# Fitting an antibody to a Bacteroides DUF4248 protein

An arginine projects from a helix of the target, a DUF4248 domain-containing protein from Bacteroides, and meets both chains of the starting antibody Fv. All structures and binding effects described here are computed predictions, not measurements.

Target: MKHSEFVVKCYNKQELAQIYFPDLTIRASVNKLRRWMRRCKPLMDEILSTDFHPKTKAFFVREVRLITYYLGKPGDL

Starting Fv: VH: EVQLVQSGAEVKKPGESLKISCKGSGYDFTRYFIGWVRQMPGKGLEWMGMIQIKSGKAYYSEKFKVQVTISADKSISTAYLQWSSLKASDTAMYYCARYPFPSFSYLDYWGQGTLVTVSS VL: DIVMTQTPLSLSVTPGQPASISCRSSQSLLDSDGFTYLHWYLQKPGQSPQLLIYEVSNRFSGVPDRFSGSGSGTDFTLKISRVEAEDVGVYYCMQGLESPDTFGQGTKVEIK

Backbone model:
Amino acid sequence: MKHSEFVVKCYNKQELAQIYFPDLTIRASVNKLRRWMRRCKPLMDEILSTDFHPKTKAFFVREVRLITYYLGKPGDL
Amino acid sequence: EVQLVQSGAEVKKPGESLKISCKGSGYDFTRYFIGWVRQMPGKGLEWMGMIQIKSGKAYYSEKFKVQVTISADKSISTAYLQWSSLKASDTAMYYCARYPFPSFSYLDYWGQGTLVTVSS
Amino acid sequence: DIVMTQTPLSLSVTPGQPASISCRSSQSLLDSDGFTYLHWYLQKPGQSPQLLIYEVSNRFSGVPDRFSGSGSGTDFTLKISRVEAEDVGVYYCMQGLESPDTFGQGTKVEIK
Repeated sequence: MKHSEFVVKCYNKQELAQIYFPDLTIRASVNKLRRWMRRCKPLMDEILSTDFHPKTKAFFVREVRLITYYLGKPGDL
Repeated sequence: EVQLVQSGAEVKKPGESLKISCKGSGYDFTRYFIGWVRQMPGKGLEWMGMIQIKSGKAYYSEKFKVQVTISADKSISTAYLQWSSLKASDTAMYYCARYPFPSFSYLDYWGQGTLVTVSS
Repeated sequence: DIVMTQTPLSLSVTPGQPASISCRSSQSLLDSDGFTYLHWYLQKPGQSPQLLIYEVSNRFSGVPDRFSGSGSGTDFTLKISRVEAEDVGVYYCMQGLESPDTFGQGTKVEIK
């Protein structure tokens, strides 16, 4: 997916991970996105400062905006 | 090392209030959830709820939602479980435990437990 | 709520022999992220529960390799390849997919 086509919206977790890492398997892409997020303390601080529910199946617009702000948009990496 | 240290055993009468504590050390307390698990004498494990330390948002099992309050003071790395009016049926061992990123789906480190005995 | 059912509820094992514990969930524990949130705990006599296996098959830090987990969907198994005296206690499966988190009834493992 070209970076100019990325839209900030709600994504399920494997969907967003595959957009970031299209050349990896689904499981590998989810694991890689998890590692990138975990290593970014400012991102995790902001996500966890809200009513983020840990058992949601998706990233909502706010989480997607935060992820792309700190980790860069898919395609810019 | 990661440690969760709970407050000591309590002996109470029905109708009394109680607040027990769980203090975390050896890690960034604010980046985790803390869960509370009840074990009645001779019985299995029962999830009561959890708290997102950073935000202070608590989530409850429907069974316990009206019976307890879960809270935290992140400035002293401590989570709390609280009753406003204890019942004899609250007699149990209470454990706190930590949920790690990324899924916050399992409890990796557990406190030593707090035995609460409620009897007339 | 997701119901977790363990079998057997009690198991008596000769030292050095294998043991196997089954856990069945009332619905699939596979999340949309591709991970299955089935976990195993051991509560030794007089102790707090301790994590053994997370996400079906991953051994937690310090857990001996004689412990292994397997399964998918709704059916899961914990195996101990050679039971030792220190392995006695109550084993619990737990699902962490949906709130409330729920545990199986426990399987008491004893040495005979």

HC and LC mark the binder's heavy and light chains, and residues without a prefix belong to the target. Numbering runs sequentially along each chain. Each round makes swaps in the template, the best design so far, which changes only when a variant outperforms it.

## The H53–K55 loop and its approaches

Round 1. LC S99, in CDR-L3, only grazes H53 and K55. How does LC S99D stack up against the template?

Result: Far ahead in predicted binding, and it becomes the template. The aspartate hydrogen-bonds to H53 and forms a salt bridge with K55. Pairing an acid with this lysine apparently outweighs the loss of hydrogen bonds from the binder's backbone to K55.

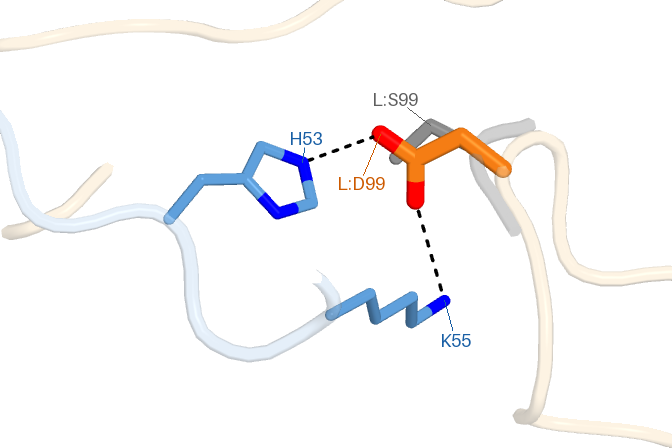
LC S99D beside H53 and K55, with the old side chain gray, the new one orange and target residues blue. Here and below, any dashes link polar atoms that lie close in one sampled model; the text follows the consensus of the predictions, so the two can differ.

Round 2. HC Q52 rests on L48 and hydrogen-bonds to the backbone of L48 and T50, while LC D99 holds H53 and K55. Would one anticipate weaker binding from HC Q52M + LC D99T?

Result: Yes, much weaker binding is predicted. No reliable pose emerges. Threonine lacks the charge and methionine the amide behind the old polar bonds, so either could be responsible.

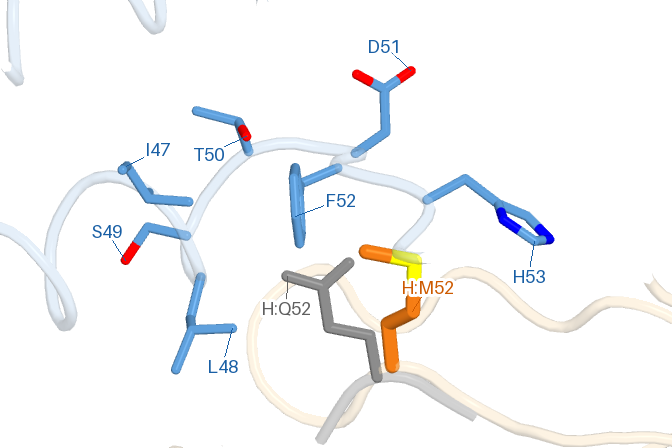
HC Q52M, overlaid on the earlier pose, near L48, T50 and F52.

## The helical face and the adjoining loop

Round 3. HC R31 lies against the like-charged K41. In CDR-H3, HC F101 touches R34, R38 and M44, and HC F104 touches L48, F52 and P54. Does HC R31Y + HC F101Y + HC F104W make a better or a worse binder?

Result: A better predicted binder, and all three swaps carry forward. HC Y31 lies against R38, K41 and M44, HC Y101 adds a hydrogen bond to the R34 backbone, and HC W104 extends to M44. HC K54 also gains a salt bridge with D45. Less repulsion and fuller hydrophobic packing may both help.

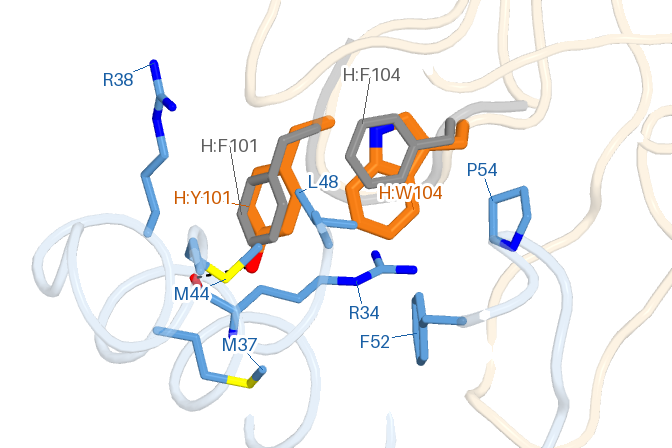
HC F104W and HC F101Y among R34, R38, M44, L48, F52 and P54.

Round 4. HC F33 sits against P54, and HC S55 against S49. If you were to order HC F33L + HC S55N, should you expect better or worse binding?

Result: Worse; predicted binding drops sharply. Leucine still meets P54 and asparagine bonds to the T50 backbone, but HC M50 leaves P54, and HC K57 and HC Y59 release D51. The pair seems to loosen CDR-H2's hold on the loop.

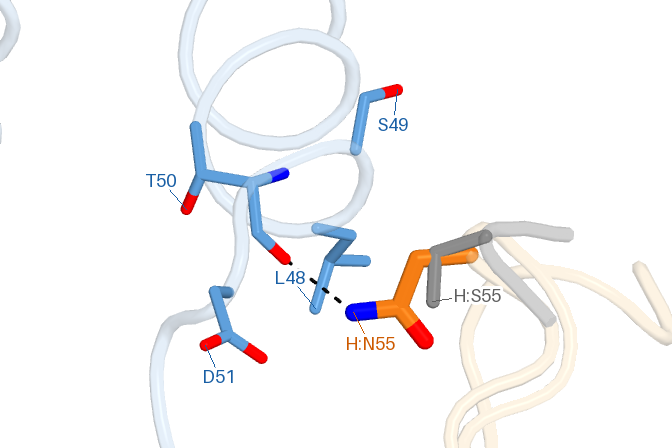
HC S55N beside L48, S49, T50 and D51.

Round 5. HC Y31 contacts R38, K41 and M44, and LC Y37 hydrogen-bonds to R34. Where does HC Y31D + LC Y37Q stand against the template?

Result: Far behind in modelled binding. The aspartate pairs with K41 but sits near the acidic D45, and the glutamine finds no lasting partner. Repulsion, lost aromatic packing and the missing bond to R34 could all contribute.

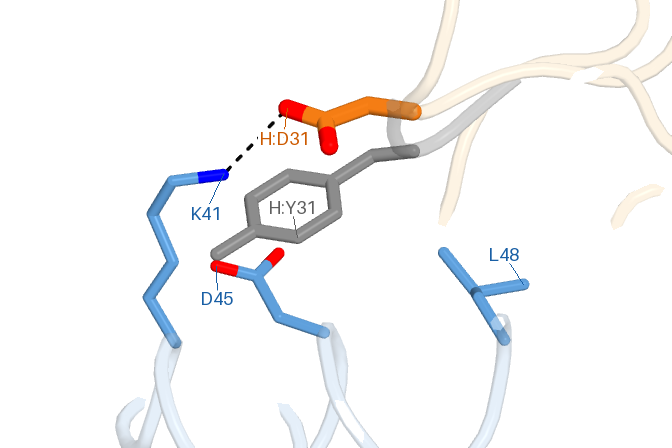
HC Y31D near K41, D45 and L48, with the old binder overlaid on the new pose.

Round 6. HC Y59 touches H53 and bonds to the backbone of D51 and F52. HC Y101 and LC Y37 both engage R34. Should one expect HC Y59E + HC Y101D + LC Y37P to bind less well?

Result: Yes, far weaker binding is expected. The pose is too uncertain to interpret, though removing three aromatic rings plausibly strips away much packing, and proline may distort the backbone.

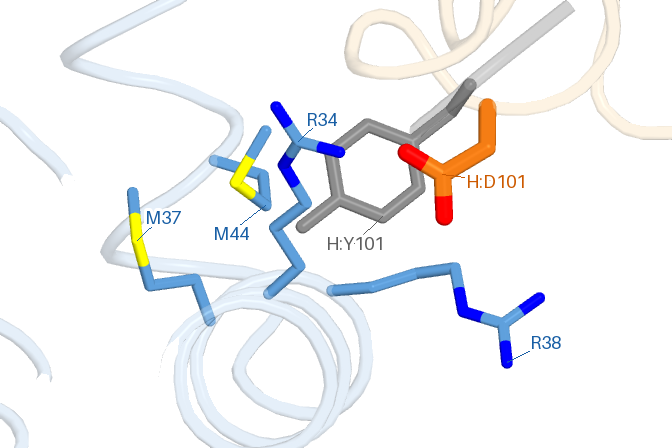
HC Y101D with R34, M37, R38 and M44.

## The CDR-H2 edge and the light-chain flank

Round 7. HC S55 lies against S49. Does HC S55N alone make the binder better or worse?

Result: Worse, by prediction. The asparagine again bonds to the T50 backbone while HC K57 and HC Y59 lose D51. A larger residue here probably buys its new bond at its neighbours' expense.

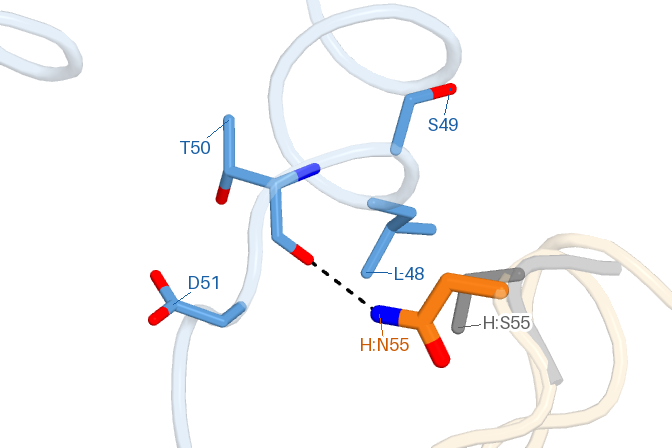
HC S55N alongside S49, T50 and D51.

Round 8. HC Q52 now only brushes L48. Before ordering HC Q52V, would you expect it to bind better or worse?

Result: Worse; computed binding falls. Valine makes only faint contact with L48 and F52, and the same D51 contacts disappear. Glutamine may help position CDR-H2 even when it hardly meets the target.

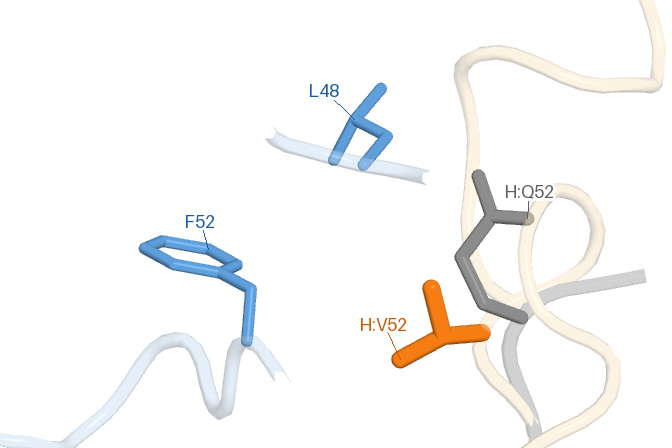
HC Q52V near L48 and F52.

Round 9. LC F35 spreads across R27, V30, N31 and R34, and LC D101 forms a salt bridge with K55. How does LC F35Y + LC D101E compare with the template?

Result: Behind it in predicted binding. Glutamate keeps the bridge, but tyrosine loses V30 and N31, and HC K54 loses its bridge to D45. The added hydroxyl may fit this helix poorly, although the longer acid could share the blame.

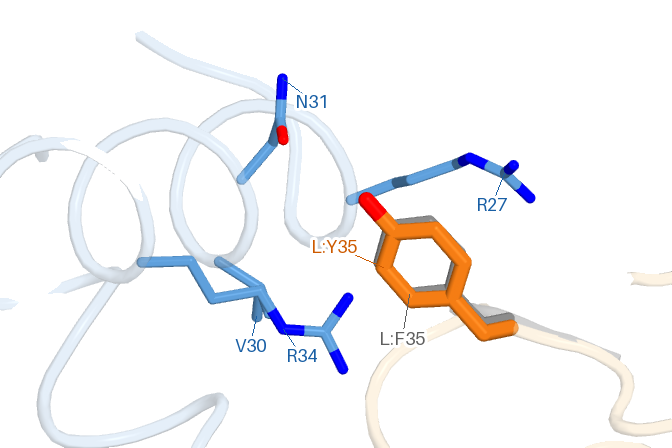
LC F35Y with R27, V30, N31 and R34.

Round 10. HC K54 pairs with D45, and HC Y59 holds H53 and the backbone of D51 and F52. Would one anticipate weaker binding from HC K54R + HC Y59V?

Result: Yes, weaker binding is predicted. Arginine keeps the salt bridge and adds contacts with D45 and L48, but valine scarcely reaches H53. Losing the tyrosine's reach and hydroxyl is a likely cost, though the swaps are not tested separately.

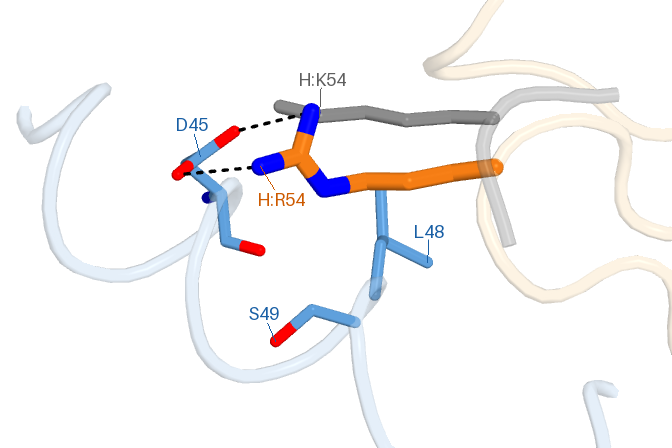
HC K54R beside D45, L48 and S49.

## The hydrophobic patch and the nearby arginines

Round 11. HC Y101 bonds to the R34 backbone, and HC W104 covers M44, L48, F52 and P54. Does HC Y101F + HC W104F give a better or a worse binder?

Result: A worse predicted binder. HC F101 keeps its packing but lacks the hydroxyl for that bond, and HC F104 reaches only L48 and P54. This suggests that at least one of these positions contributes to the gain in round 3.

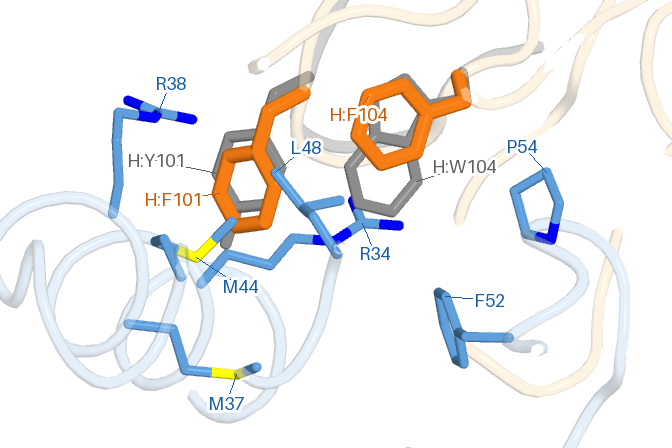
HC W104F and HC Y101F among R34, R38, M44, L48, F52 and P54.

Round 12. HC F33 rests on P54. Suppose you are considering HC F33L alone: does it bind better or worse?

Result: Worse; modelled binding drops. Leucine keeps the P54 contact, but contacts elsewhere with K41 and D51 slip. A flat aromatic face probably suits the proline ring better. Each swap from round 4 is thus unfavorable on its own.

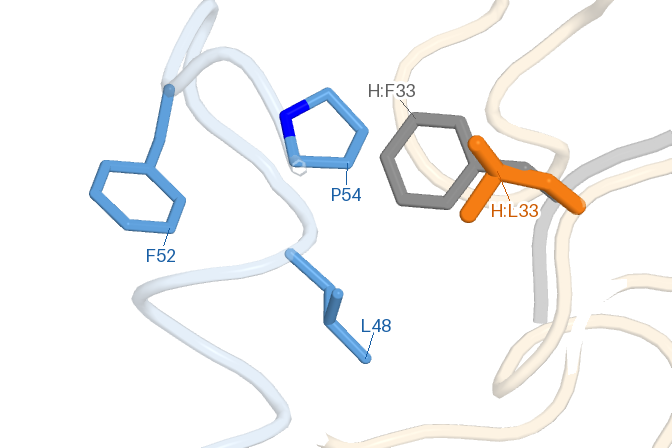
HC F33L near L48, F52 and P54.

Round 13. HC P102 touches R34, and LC G96 just skims K55. How does HC P102D + LC G96S stack up against the template?

Result: Ahead in predicted binding, and both swaps enter the template. The backbone of HC D102 hydrogen-bonds to R38, while serine still only skims K55. Elsewhere HC Y31 gains D45, HC D28 loses its bridge to K41, and HC Y101 loses its bond to R34. Replacing proline may let CDR-H3 settle differently, but the contacts do not reveal which swap matters.

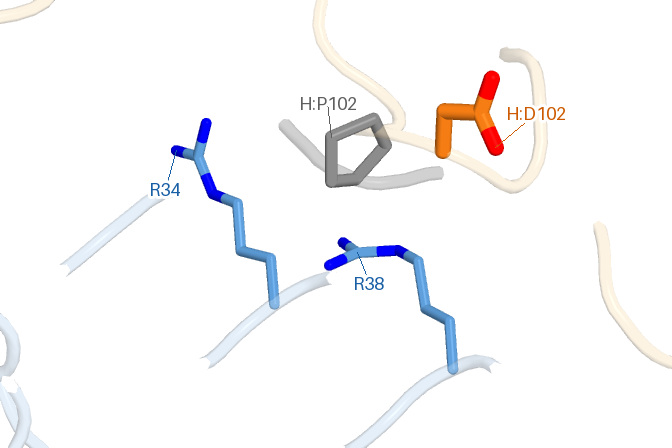
HC P102D beside R34 and R38.

Round 14. HC W104 still spans M44, L48, F52 and P54. Should one expect HC W104F alone to bind less well?

Result: Yes, much weaker binding is expected. Phenylalanine loses M44, and CDR-H2 loses contacts with T50 and the D51 side chain. This isolates the tryptophan, whose larger ring system appears to fill the patch as phenylalanine cannot.

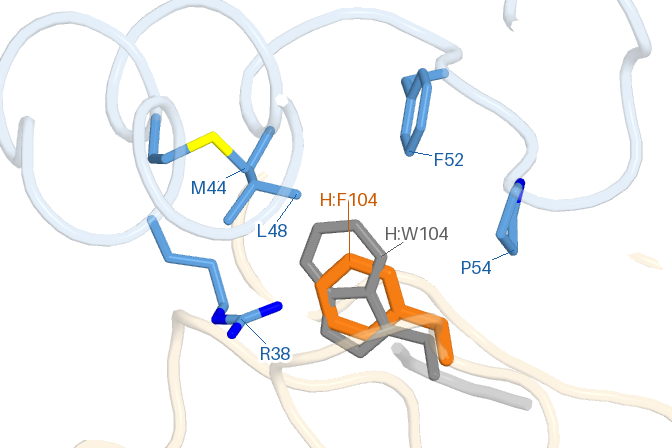
HC W104F with M44, L48, F52 and P54.

Round 15. HC Q52 touches L48, HC W104 occupies the hydrophobic patch, and LC S96 grazes K55. Is HC Q52D + HC W104F + LC S96G a better or a worse binder?

Result: A far worse one by prediction, with no dependable pose. Losing tryptophan could account for this alone, so little can be learned about the other swaps.

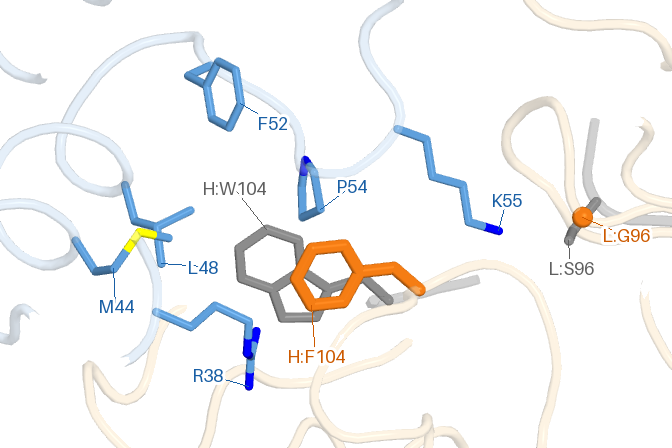
HC W104F and LC S96G with M44, L48, F52, P54 and K55.

Round 16. HC D102 bonds to R38 through its own backbone. If you ordered HC D102Q, should you expect better or worse binding?

Result: Neither; predicted binding is about the same, and aspartate stays. Glutamine lies against R38 and hydrogen-bonds to it, while LC D33 and LC Y37 lose their bonds to R34. Gains and losses may cancel, and a negative charge seems unnecessary here.

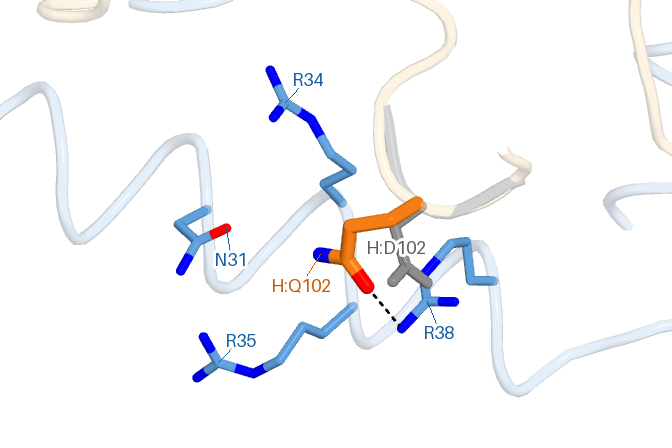
HC D102Q near N31, R34, R35 and R38.

Round 17. LC Y37 hydrogen-bonds to R34, and LC D101 pairs with K55. Where does LC Y37K + LC D101N stand against the template?

Result: Far behind in computed binding. Lysine puts a positive charge beside R34, and neutral asparagine gives up the K55 salt bridge. Both plausibly work against this basic surface.

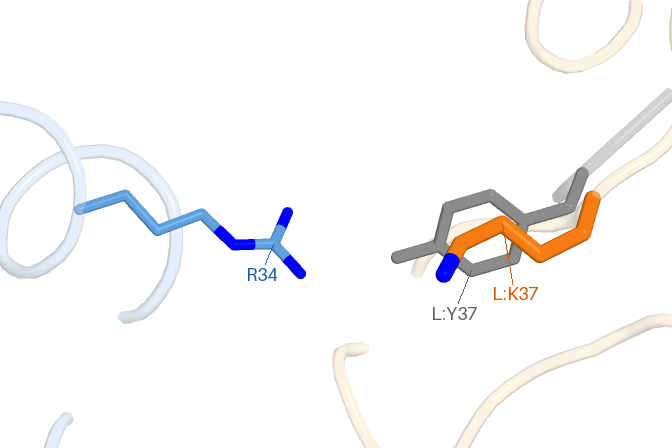
LC Y37K beside R34.

## The whole interface

The best design is the template from round 13, predicted to bind far better than the start and modelled with a confident interface. It carries HC R31Y + HC F101Y + HC P102D + HC F104W + LC G96S + LC S99D.

Final Fv: VH: EVQLVQSGAEVKKPGESLKISCKGSGYDFTYYFIGWVRQMPGKGLEWMGMIQIKSGKAYYSEKFKVQVTISADKSISTAYLQWSSLKASDTAMYYCARYPYDSWSYLDYWGQGTLVTVSS VL: DIVMTQTPLSLSVTPGQPASISCRSSQSLLDSDGFTYLHWYLQKPGQSPQLLIYEVSNRFSGVPDRFSGSGSGTDFTLKISRVEAEDVGVYYCMQSLEDPDTFGQGTKVEIK

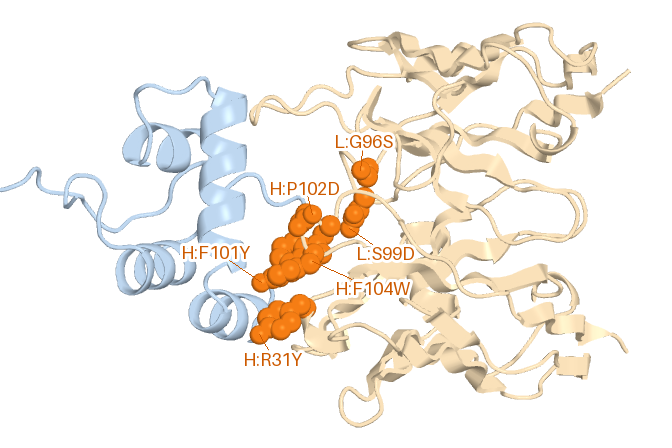
The final complex, with the target pale blue, the binder pale orange and side chains that differ from the start as orange spheres.

The predictions most clearly favor tryptophan at HC 104, covering M44, L48, F52 and P54, and aspartate at LC 99, facing H53 and K55. Single swaps also support an aromatic HC F33 on P54, a polar HC Q52 near L48 and a small HC S55 beside S49. At HC 102, aspartate and glutamine serve about equally beside R38.

Combined swaps suggest, less firmly, tyrosines at HC 31 near K41, HC 59 near D51 and H53, HC 101 near R38 and LC 37 near R34. They also favor keeping LC F35 against the helix and LC D101 paired with K55.

The predictions argue against shrinking the aromatic residues, placing like charges near R34 or D45, and neutralizing the acids around K55. They also disfavor swaps that gain a local contact while pulling CDR-H2 away from D51.